Biochemist: The target is a YwqJ-like deaminase: MSGLIPGTASSLLVQGKVFSHTNLTGDGEPNLHPAVRDFFDHLPVEDREPFLGYCAESALVSDQLWGLDAGNPGAPLTLADAAPHFAGSAMVSKKVREHGDPEHGQSTAPCSACGKLLSELGIEFIGA

The starting minibinder is: RRPRIYWAIAPGGGEPRRVDESRVERLPEANYVRLDGRRYFEFELERDGVVYLALLRIPNLDR

Predicted starting complex, target first:
Amino acid sequence: MSGLIPGTASSLLVQGKVFSHTNLTGDGEPNLHPAVRDFFDHLPVEDREPFLGYCAESALVSDQLWGLDAGNPGAPLTLADAAPHFAGSAMVSKKVREHGDPEHGQSTAPCSACGKLLSELGIEFIGA
Amino acid sequence: RRPRIYWAIAPGGGEPRRVDESRVERLPEANYVRLDGRRYFEFELERDGVVYLALLRIPNLDR
């Protein structure tokens, strides 16, 4: 079952650097930061889509939180603790398809859960 | 011309690295460039008059 092409790629501009990720496919397991996992676990069930935690947006946020933890050992980081890190940040997402597919490269929006995660952290999503 | 800043990112969210524009070869396919012999998906994010160009390796797309 290896070889699946991800459907979305996202970029996050934060603290003057650009980070990018795709949604997870195939053999990958999400490495969600506990604060992200807790946020998703408290969402209404109808907002928890089947691939919750596998999206590019949550991967980008989780990677940033893990980096913050690594730089500041101590008590577990909360989303409220992390919000200042994302001040002035922006995110954009695009569709990934096979070569020649007209949808390839089109702007796309985060899923409901990830949209709420971005809003919670004050991350500006740049839409189409 | 607005400043253009290129960032290359490994699959899986690795540490981004700055890339000099002279090393980036534009390809005829939309949203694709070549860097160091490898094909990358390119997309733009503009903020405060600066264009950031994210170069991302897409798993399995270039099999």
């Amino acid at each position: 079952m290896s070889g699946l092409i991800p459907g979305t790629a996202s970029s996050l501009l934060v603290q003057g650097k650009v980070f990018s990720h795709t949604n997870l496919t195939g053999d990958g397991e999400p490495n969600l930061h506990p604060a992200v996992r807790d946020f998703f676990d408290h969402l209404p069930v109808e907002d928890r889509e089947p691939f919750l935690g596998y999206c590019a947006e949550s991967a980008l946020v989780s990677d940033q939180l893990w980096g913050l933890d690594a730089g500041n050992p101590g008590a577990p980081l909360t989303l409220a603790d992390a919000a200042p890190h994302f001040a002035g940040s922006a995110m954009v997402s695009k569709k990934v398809r096979e070569h020649g597919d007209p949808e390839h490269g089109q702007s796309t929006a985060p899923c409901s859960a990830c949209g709420k995660l971005l809003s919670e952290l004050g991350i500006e999503f740049i839409g189409a | 011309r607005r400043p253009r800043i290129y960032w290359a990112i490994a699959p899986g969210g690795g540490e981004p690295r700055r890339v000099d524009e002279s090393r980036v070869e534009r390809l005829p396919e939309a949203n694709y460039v070549r860097l160091d012999g490898r094909r990358y998906f390119e997309f733009e994010l503009e903020r405060d008059g600066v264009v950031y160009l994210a170069l991302l390796r897409i798993p399995n797309l270039d099999r």

Structural biologist: All structures and binding outcomes here are computed, not measured.

Biochemist: The first round is L61->T, at a binder loop residue resting against target I5. Keep or toss, binding-wise?

Structural biologist: Toss; predicted binding worsens. Threonine still reaches I5, but it is shorter and more polar, so it probably covers that hydrophobic side chain less well.

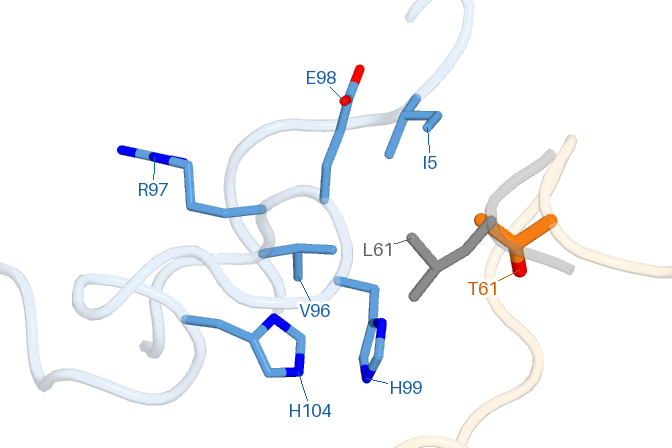
L61->T near target I5, V96 and H104, with the old side chain gray, the new orange and target residues blue. The close-ups each come from a single predicted structure, whose polar contacts are dashed; the discussion ignores those that don't recur across predictions.

Biochemist: Binder loop residue N31 grazes target H104 and G105. Does N31->G strengthen binding?

Structural biologist: No, predicted binding stays about the same. Glycine makes no lasting contact, suggesting that the asparagine adds little. A tie leaves the running best unchanged.

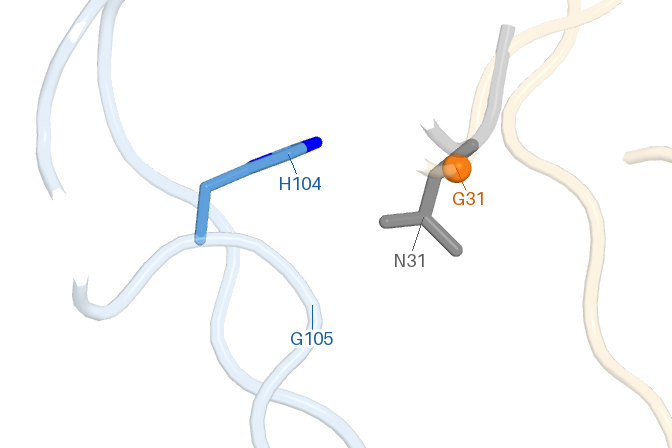
N31->G beside target H104 and G105.

Biochemist: Binder L56, on strand 4, lies against target S20 and H21, while the binder's terminal R63 brushes target G3. Would L56->V with R63->G make a stronger or weaker candidate?

Structural biologist: Neither; it seems equivalent in the predictions. Valine keeps S20 but loses H21, and glycine has no stable contact. A smaller hydrophobic residue apparently suffices at 56.

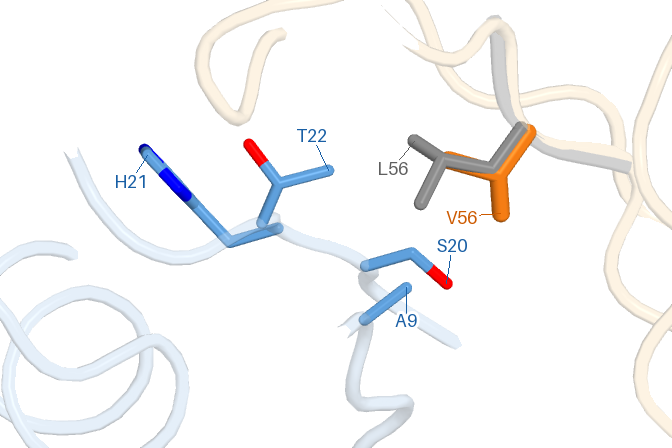
L56->V with target A9, S20, H21 and T22.

Biochemist: On that strand, binder A54 only just reaches target S11, V18 and S20. Does A54->F, together with L56->R at the S20 and H21 contact, compromise recognition?

Structural biologist: Yes, predicted recognition suffers, and no reliable bound arrangement emerges. Added bulk or charge may disrupt the fit, but neither substitution can be blamed alone.

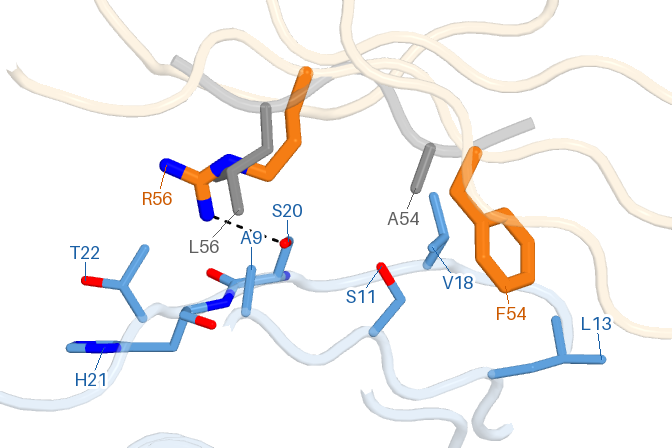
A54->F and L56->R near target S11, V18, S20 and H21.

Biochemist: Binder loop residue P59 sits against target P6. Does P59->W improve complementarity?

Structural biologist: No, modelled binding is unchanged. Tryptophan finds no steady partner, so the contact between the prolines looks dispensable.

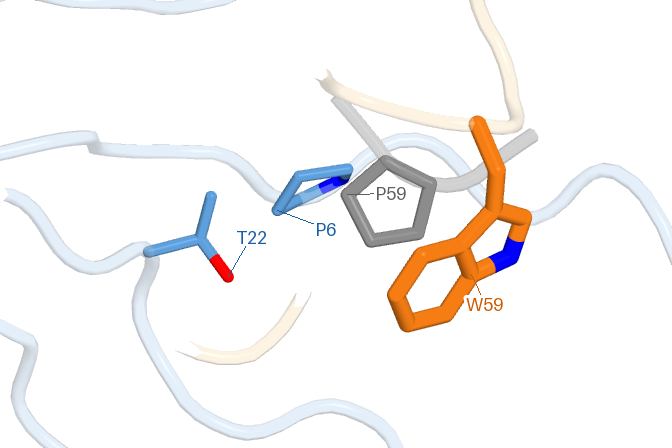
P59->W near target P6 and T22.

Biochemist: In the same binder loop, I58 contacts target P6 and V96, and D62 skims target H99. Would I58->T with D62->V count as affinity-maturing?

Structural biologist: No, the pair erodes predicted affinity, and the binder's placement becomes uncertain. Losing isoleucine's hydrophobic packing is a plausible cause, though D62->V may contribute.

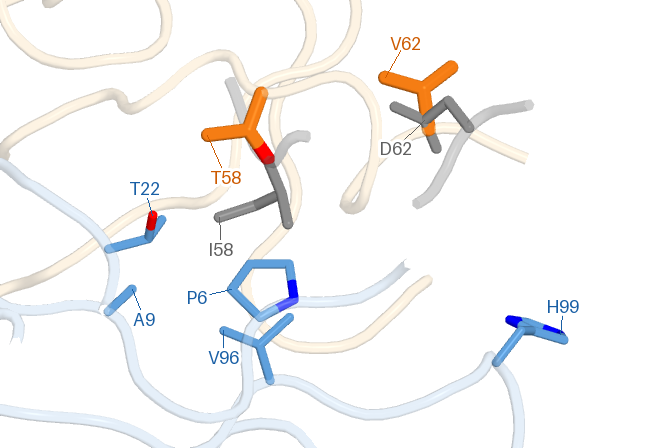
I58->T and D62->V with target P6, V96 and H99.

Biochemist: Binder W7, on strand 1, lies across target K17 and V18. W7->L: keep or toss?

Structural biologist: Toss; computed binding worsens. Leucine retains only V18, and binder I9 and P16 lose target F19. The broad indole ring probably both covers the lysine's hydrocarbon stem and helps seat this edge of the binder.

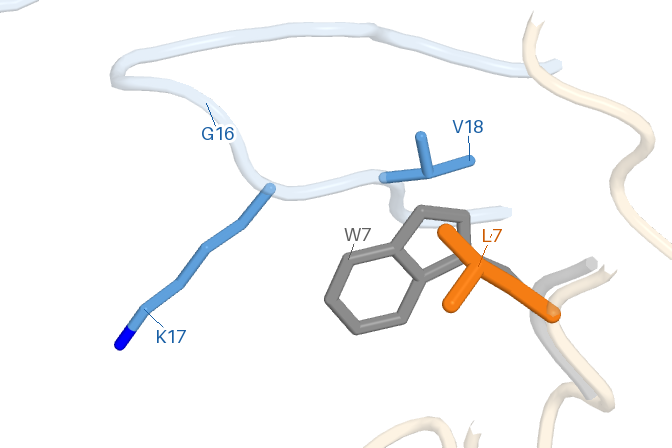
W7->L beside target G16, K17 and V18.

Biochemist: Binder Y32, on strand 2, touches target H99 and hydrogen-bonds to target H104. Binder L45, on strand 3, nestles among target L13, A90, V92 and I126. Does Y32->L with L45->E strengthen binding?

Structural biologist: No, predicted binding gets far weaker, with no dependable pose. Burying a carboxylate in that nonpolar patch is probably costly, but the tyrosine's hydrogen-bonding group disappears too.

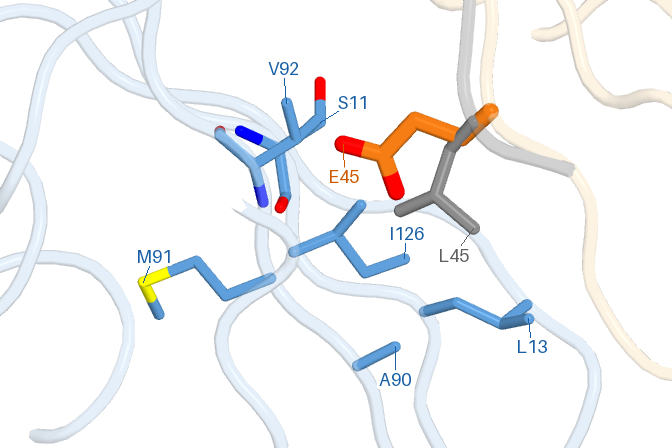
L45->E, laid onto the earlier design's pose, among target L13, A90, V92 and I126.

Biochemist: Binder P59 and L61 meet target P6 and I5, respectively. Would P59->S with L61->I be a stronger or weaker candidate?

Structural biologist: Weaker, the predictions suggest. Serine loses P6, while isoleucine keeps I5. Since position 59 tolerates tryptophan, the altered branching at 61 is suspect, although the contacts don't settle it.

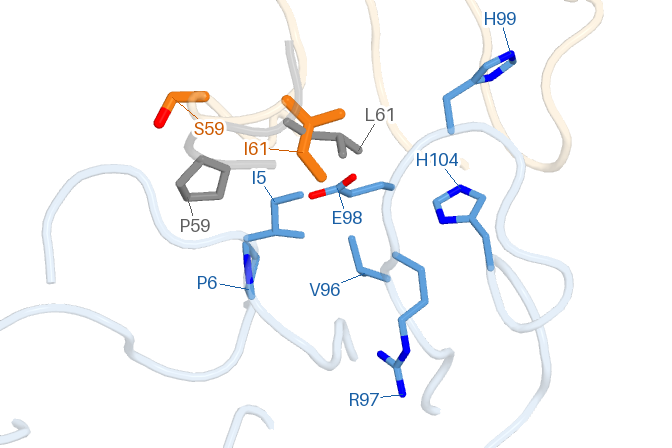
P59->S and L61->I near target I5, P6 and V96.

Biochemist: Binder A54 lightly touches target S11, V18 and S20, and binder P59 leans on target P6. Does A54->Y with P59->W compromise recognition?

Structural biologist: Yes, predicted recognition is severely compromised, and the binder cannot be placed reliably. P59->W alone is neutral, which points to the tyrosine. There seems to be no room for an aromatic ring at 54.

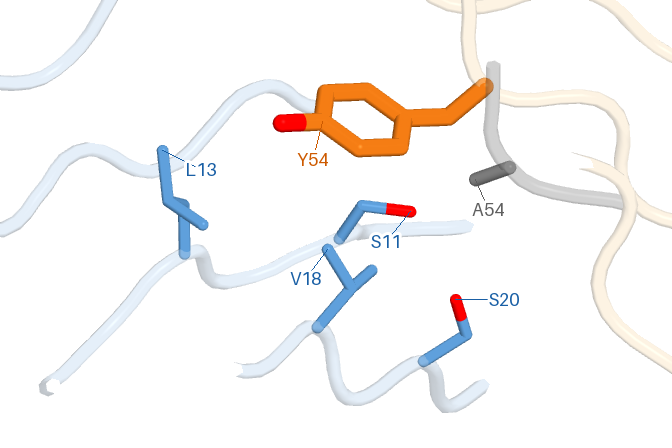
A54->Y with target S11, L13, V18 and S20.

Biochemist: Binder G12, in the loop after strand 1, makes only glancing contact with target H21. Does G12->P improve complementarity?

Structural biologist: Yes, predicted binding improves greatly, and this becomes the running best. Proline fits against target H21 and T22, and binder G13 gains a backbone-to-backbone hydrogen bond with target S20. The ring probably adds packing surface while holding a flexible loop in a shape suited to that bond.

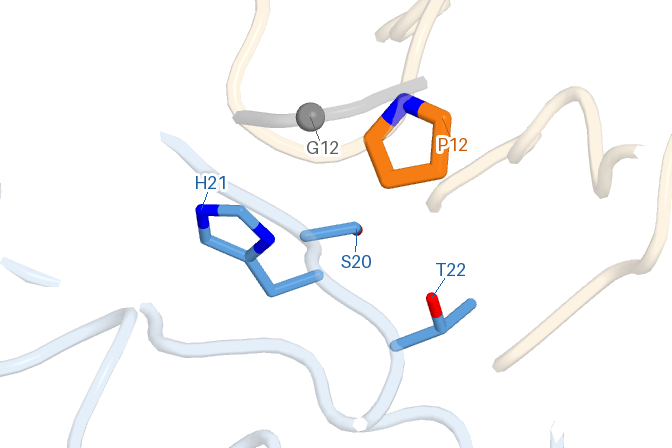
G12->P beside target S20, H21 and T22.

Biochemist: With P12 carried forward, binder L56 touches target S20, and binder L61 target I5. Would L56->N with L61->M be affinity-maturing?

Structural biologist: No, expected affinity erodes. Yet asparagine hydrogen-bonds to S20, and methionine reaches target V96 and H104 as well as I5, so the contacts don't explain it. Stripping water from the amide, or immobilizing methionine, may cost more than it returns.

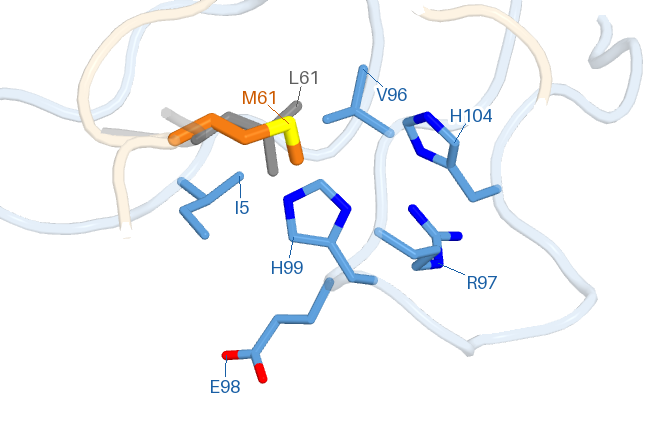
L61->M near target I5, V96 and H104.

Biochemist: Binder R47, on strand 3, touches target L13, hydrogen-bonds to the backbone of target G88 and forms a salt bridge with target E124. R47->S: keep or toss?

Structural biologist: Either; predicted binding is unaffected, so R47 stays. Serine merely brushes L13 and G88. Perhaps competition from water leaves the arginine's polar bonds with little net value.

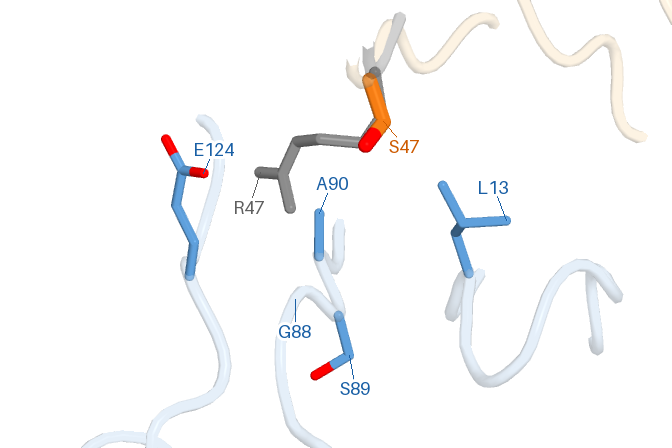
R47->S with target L13, G88 and E124.

Biochemist: Binder L45 now rests on target A90, M91 and V92. Does L45->K strengthen binding?

Structural biologist: No, computed binding gets much weaker, and no trustworthy pose remains. This round isolates position 45. Together with the glutamate variant, it suggests that this hydrophobic patch rejects charge of either sign.

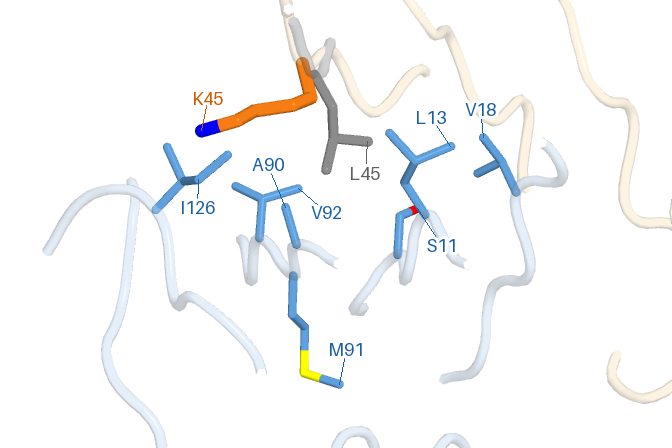
L45->K, laid onto the earlier design's pose, among target A90, M91, V92 and I126.

Biochemist: Binder loop residue E29 touches target H99, and binder F43, on strand 3, covers target A9, S10, S11, V92 and K94. Would E29->K with F43->L be a stronger or weaker candidate?

Structural biologist: Stronger, it seems from the predictions, and both substitutions join the running best. Lysine loses H99, while leucine keeps all of phenylalanine's partners. Binder F41, L45 and L56 gain target A9, I126 and H21, respectively. Less bulk at 43 may let the sheet settle closer, though this round cannot separate the two substitutions.

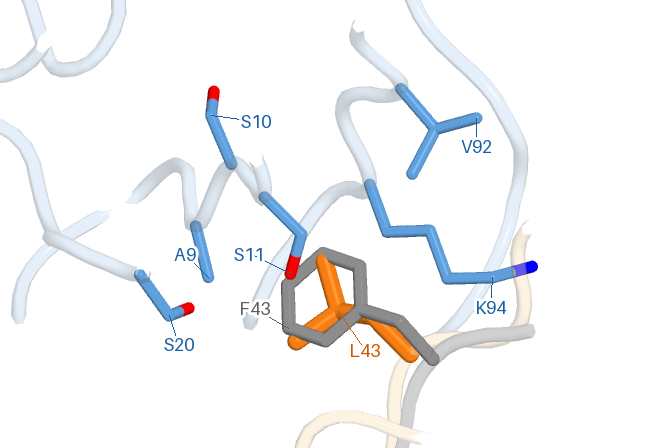
F43->L against target A9, S10, S11, V92 and K94.

Biochemist: Binder loop residues P11 and K29 have no persistent target contact. Does P11->E with K29->E compromise recognition?

Structural biologist: No, modelled recognition is unaffected, and neither is adopted. E29 regains target H99 without evident benefit. That hints that F43->L drives the preceding gain, although P11->E clouds the comparison.

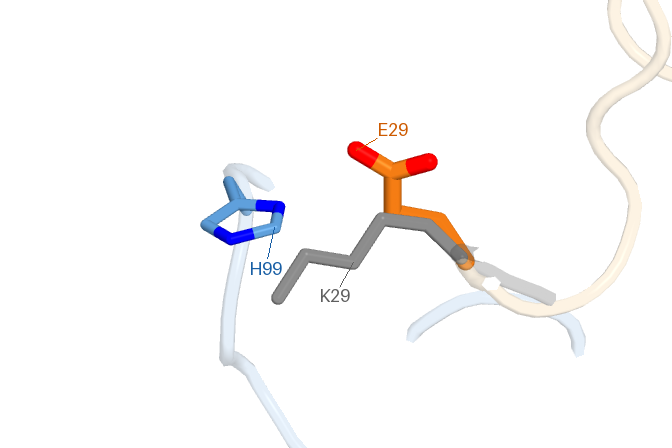
K29->E beside target H99.

Biochemist: Binder P12 lies against target H21 and T22. Does P12->N improve complementarity?

Structural biologist: No, predicted binding worsens sharply. Asparagine scarcely reaches H21, and the backbone hydrogen bond between binder G13 and target S20 disappears. Like glycine, asparagine presumably lacks the rigidity to position this loop.

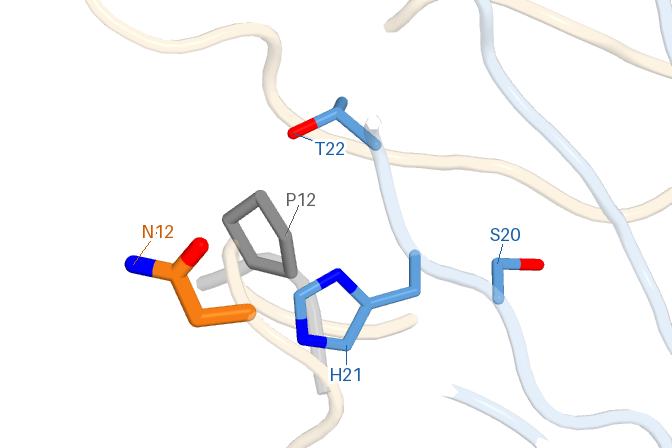
P12->N near target S20, H21 and T22.

Biochemist: In the running best, binder G13 makes that bond to target S20, and binder L43 spans target A9, S10, S11, V92 and K94. Would G13->N with L43->D be affinity-maturing?

Structural biologist: No, predicted affinity falls. Aspartate gains a hydrogen bond to S11 and a salt bridge with K94 but loses A9, S10 and V92. The bond to S20 goes, and binder P12 loses target H21. A distorted loop, a partly buried charge or both could be responsible.

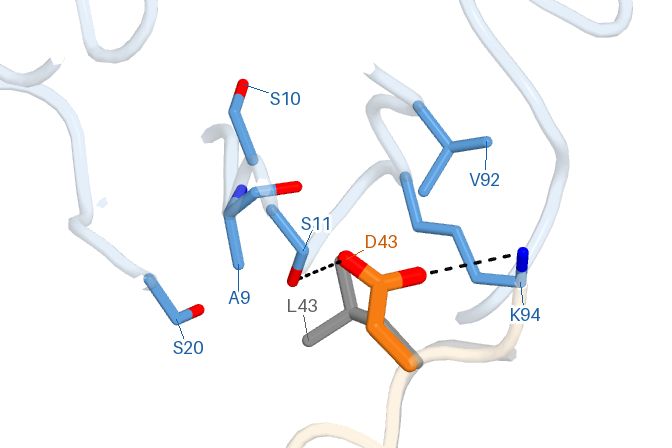
L43->D with target A9, S11, V92 and K94.

Biochemist: What about L43->S alone, replacing the leucine on that same target patch? Keep or toss?

Structural biologist: Either; computed binding is about the same, so leucine stays. Serine only grazes target S11, V92 and K94, which suggests that avoiding phenylalanine's bulk matters more here than making leucine's contacts.

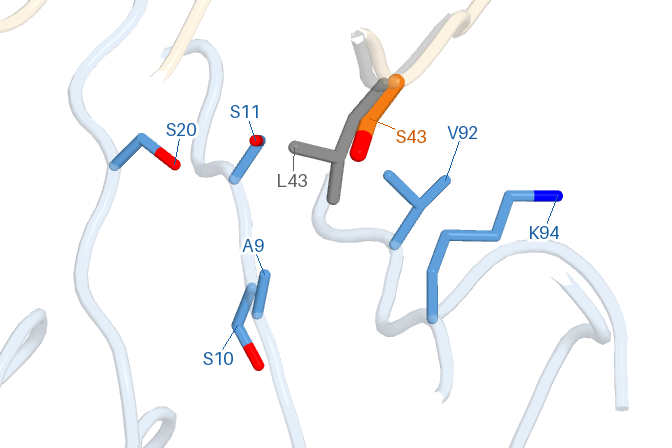
L43->S near target S11, V92 and K94.

Biochemist: Which design ranks best overall?

Structural biologist: The one carrying G12->P, E29->K and F43->L, which has a confidently modelled interface and is predicted to bind far better than the start.

Its sequence is: RRPRIYWAIAPPGGEPRRVDESRVERLPKANYVRLDGRRYFELELERDGVVYLALLRIPNLDR

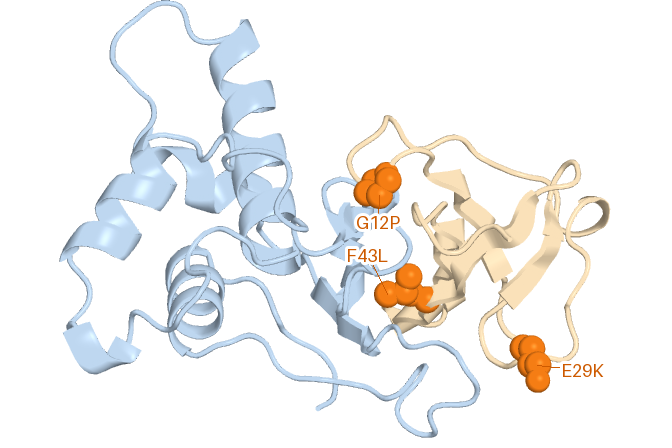
The whole final complex, with the target pale blue, the binder pale orange and side chains that differ from the start as orange spheres.

Biochemist: What does this target want from a binder?

Structural biologist: The predictions most clearly favor proline at binder position 12, against target H21 and T22, and leucine at 45, in the hydrophobic patch of target L13, A90, M91, V92 and I126. They also favor a broad tryptophan at 7 over target K17 and V18, and leucine at 61 against target I5. Paired substitutions give less direct support for the binder's small A54, hydrophobic residues at 56 and 58, Y32 beside target H104, and G13 bonded to the backbone of target S20. At binder position 43, leucine or serine appears preferable to phenylalanine, while 29, 31, 47 and 59 look tolerant.

The predictions argue against charge at 45, aromatic rings at 54 and a flexible residue at 12. They also give little reason to trade nonpolar packing for side-chain hydrogen bonds or salt bridges.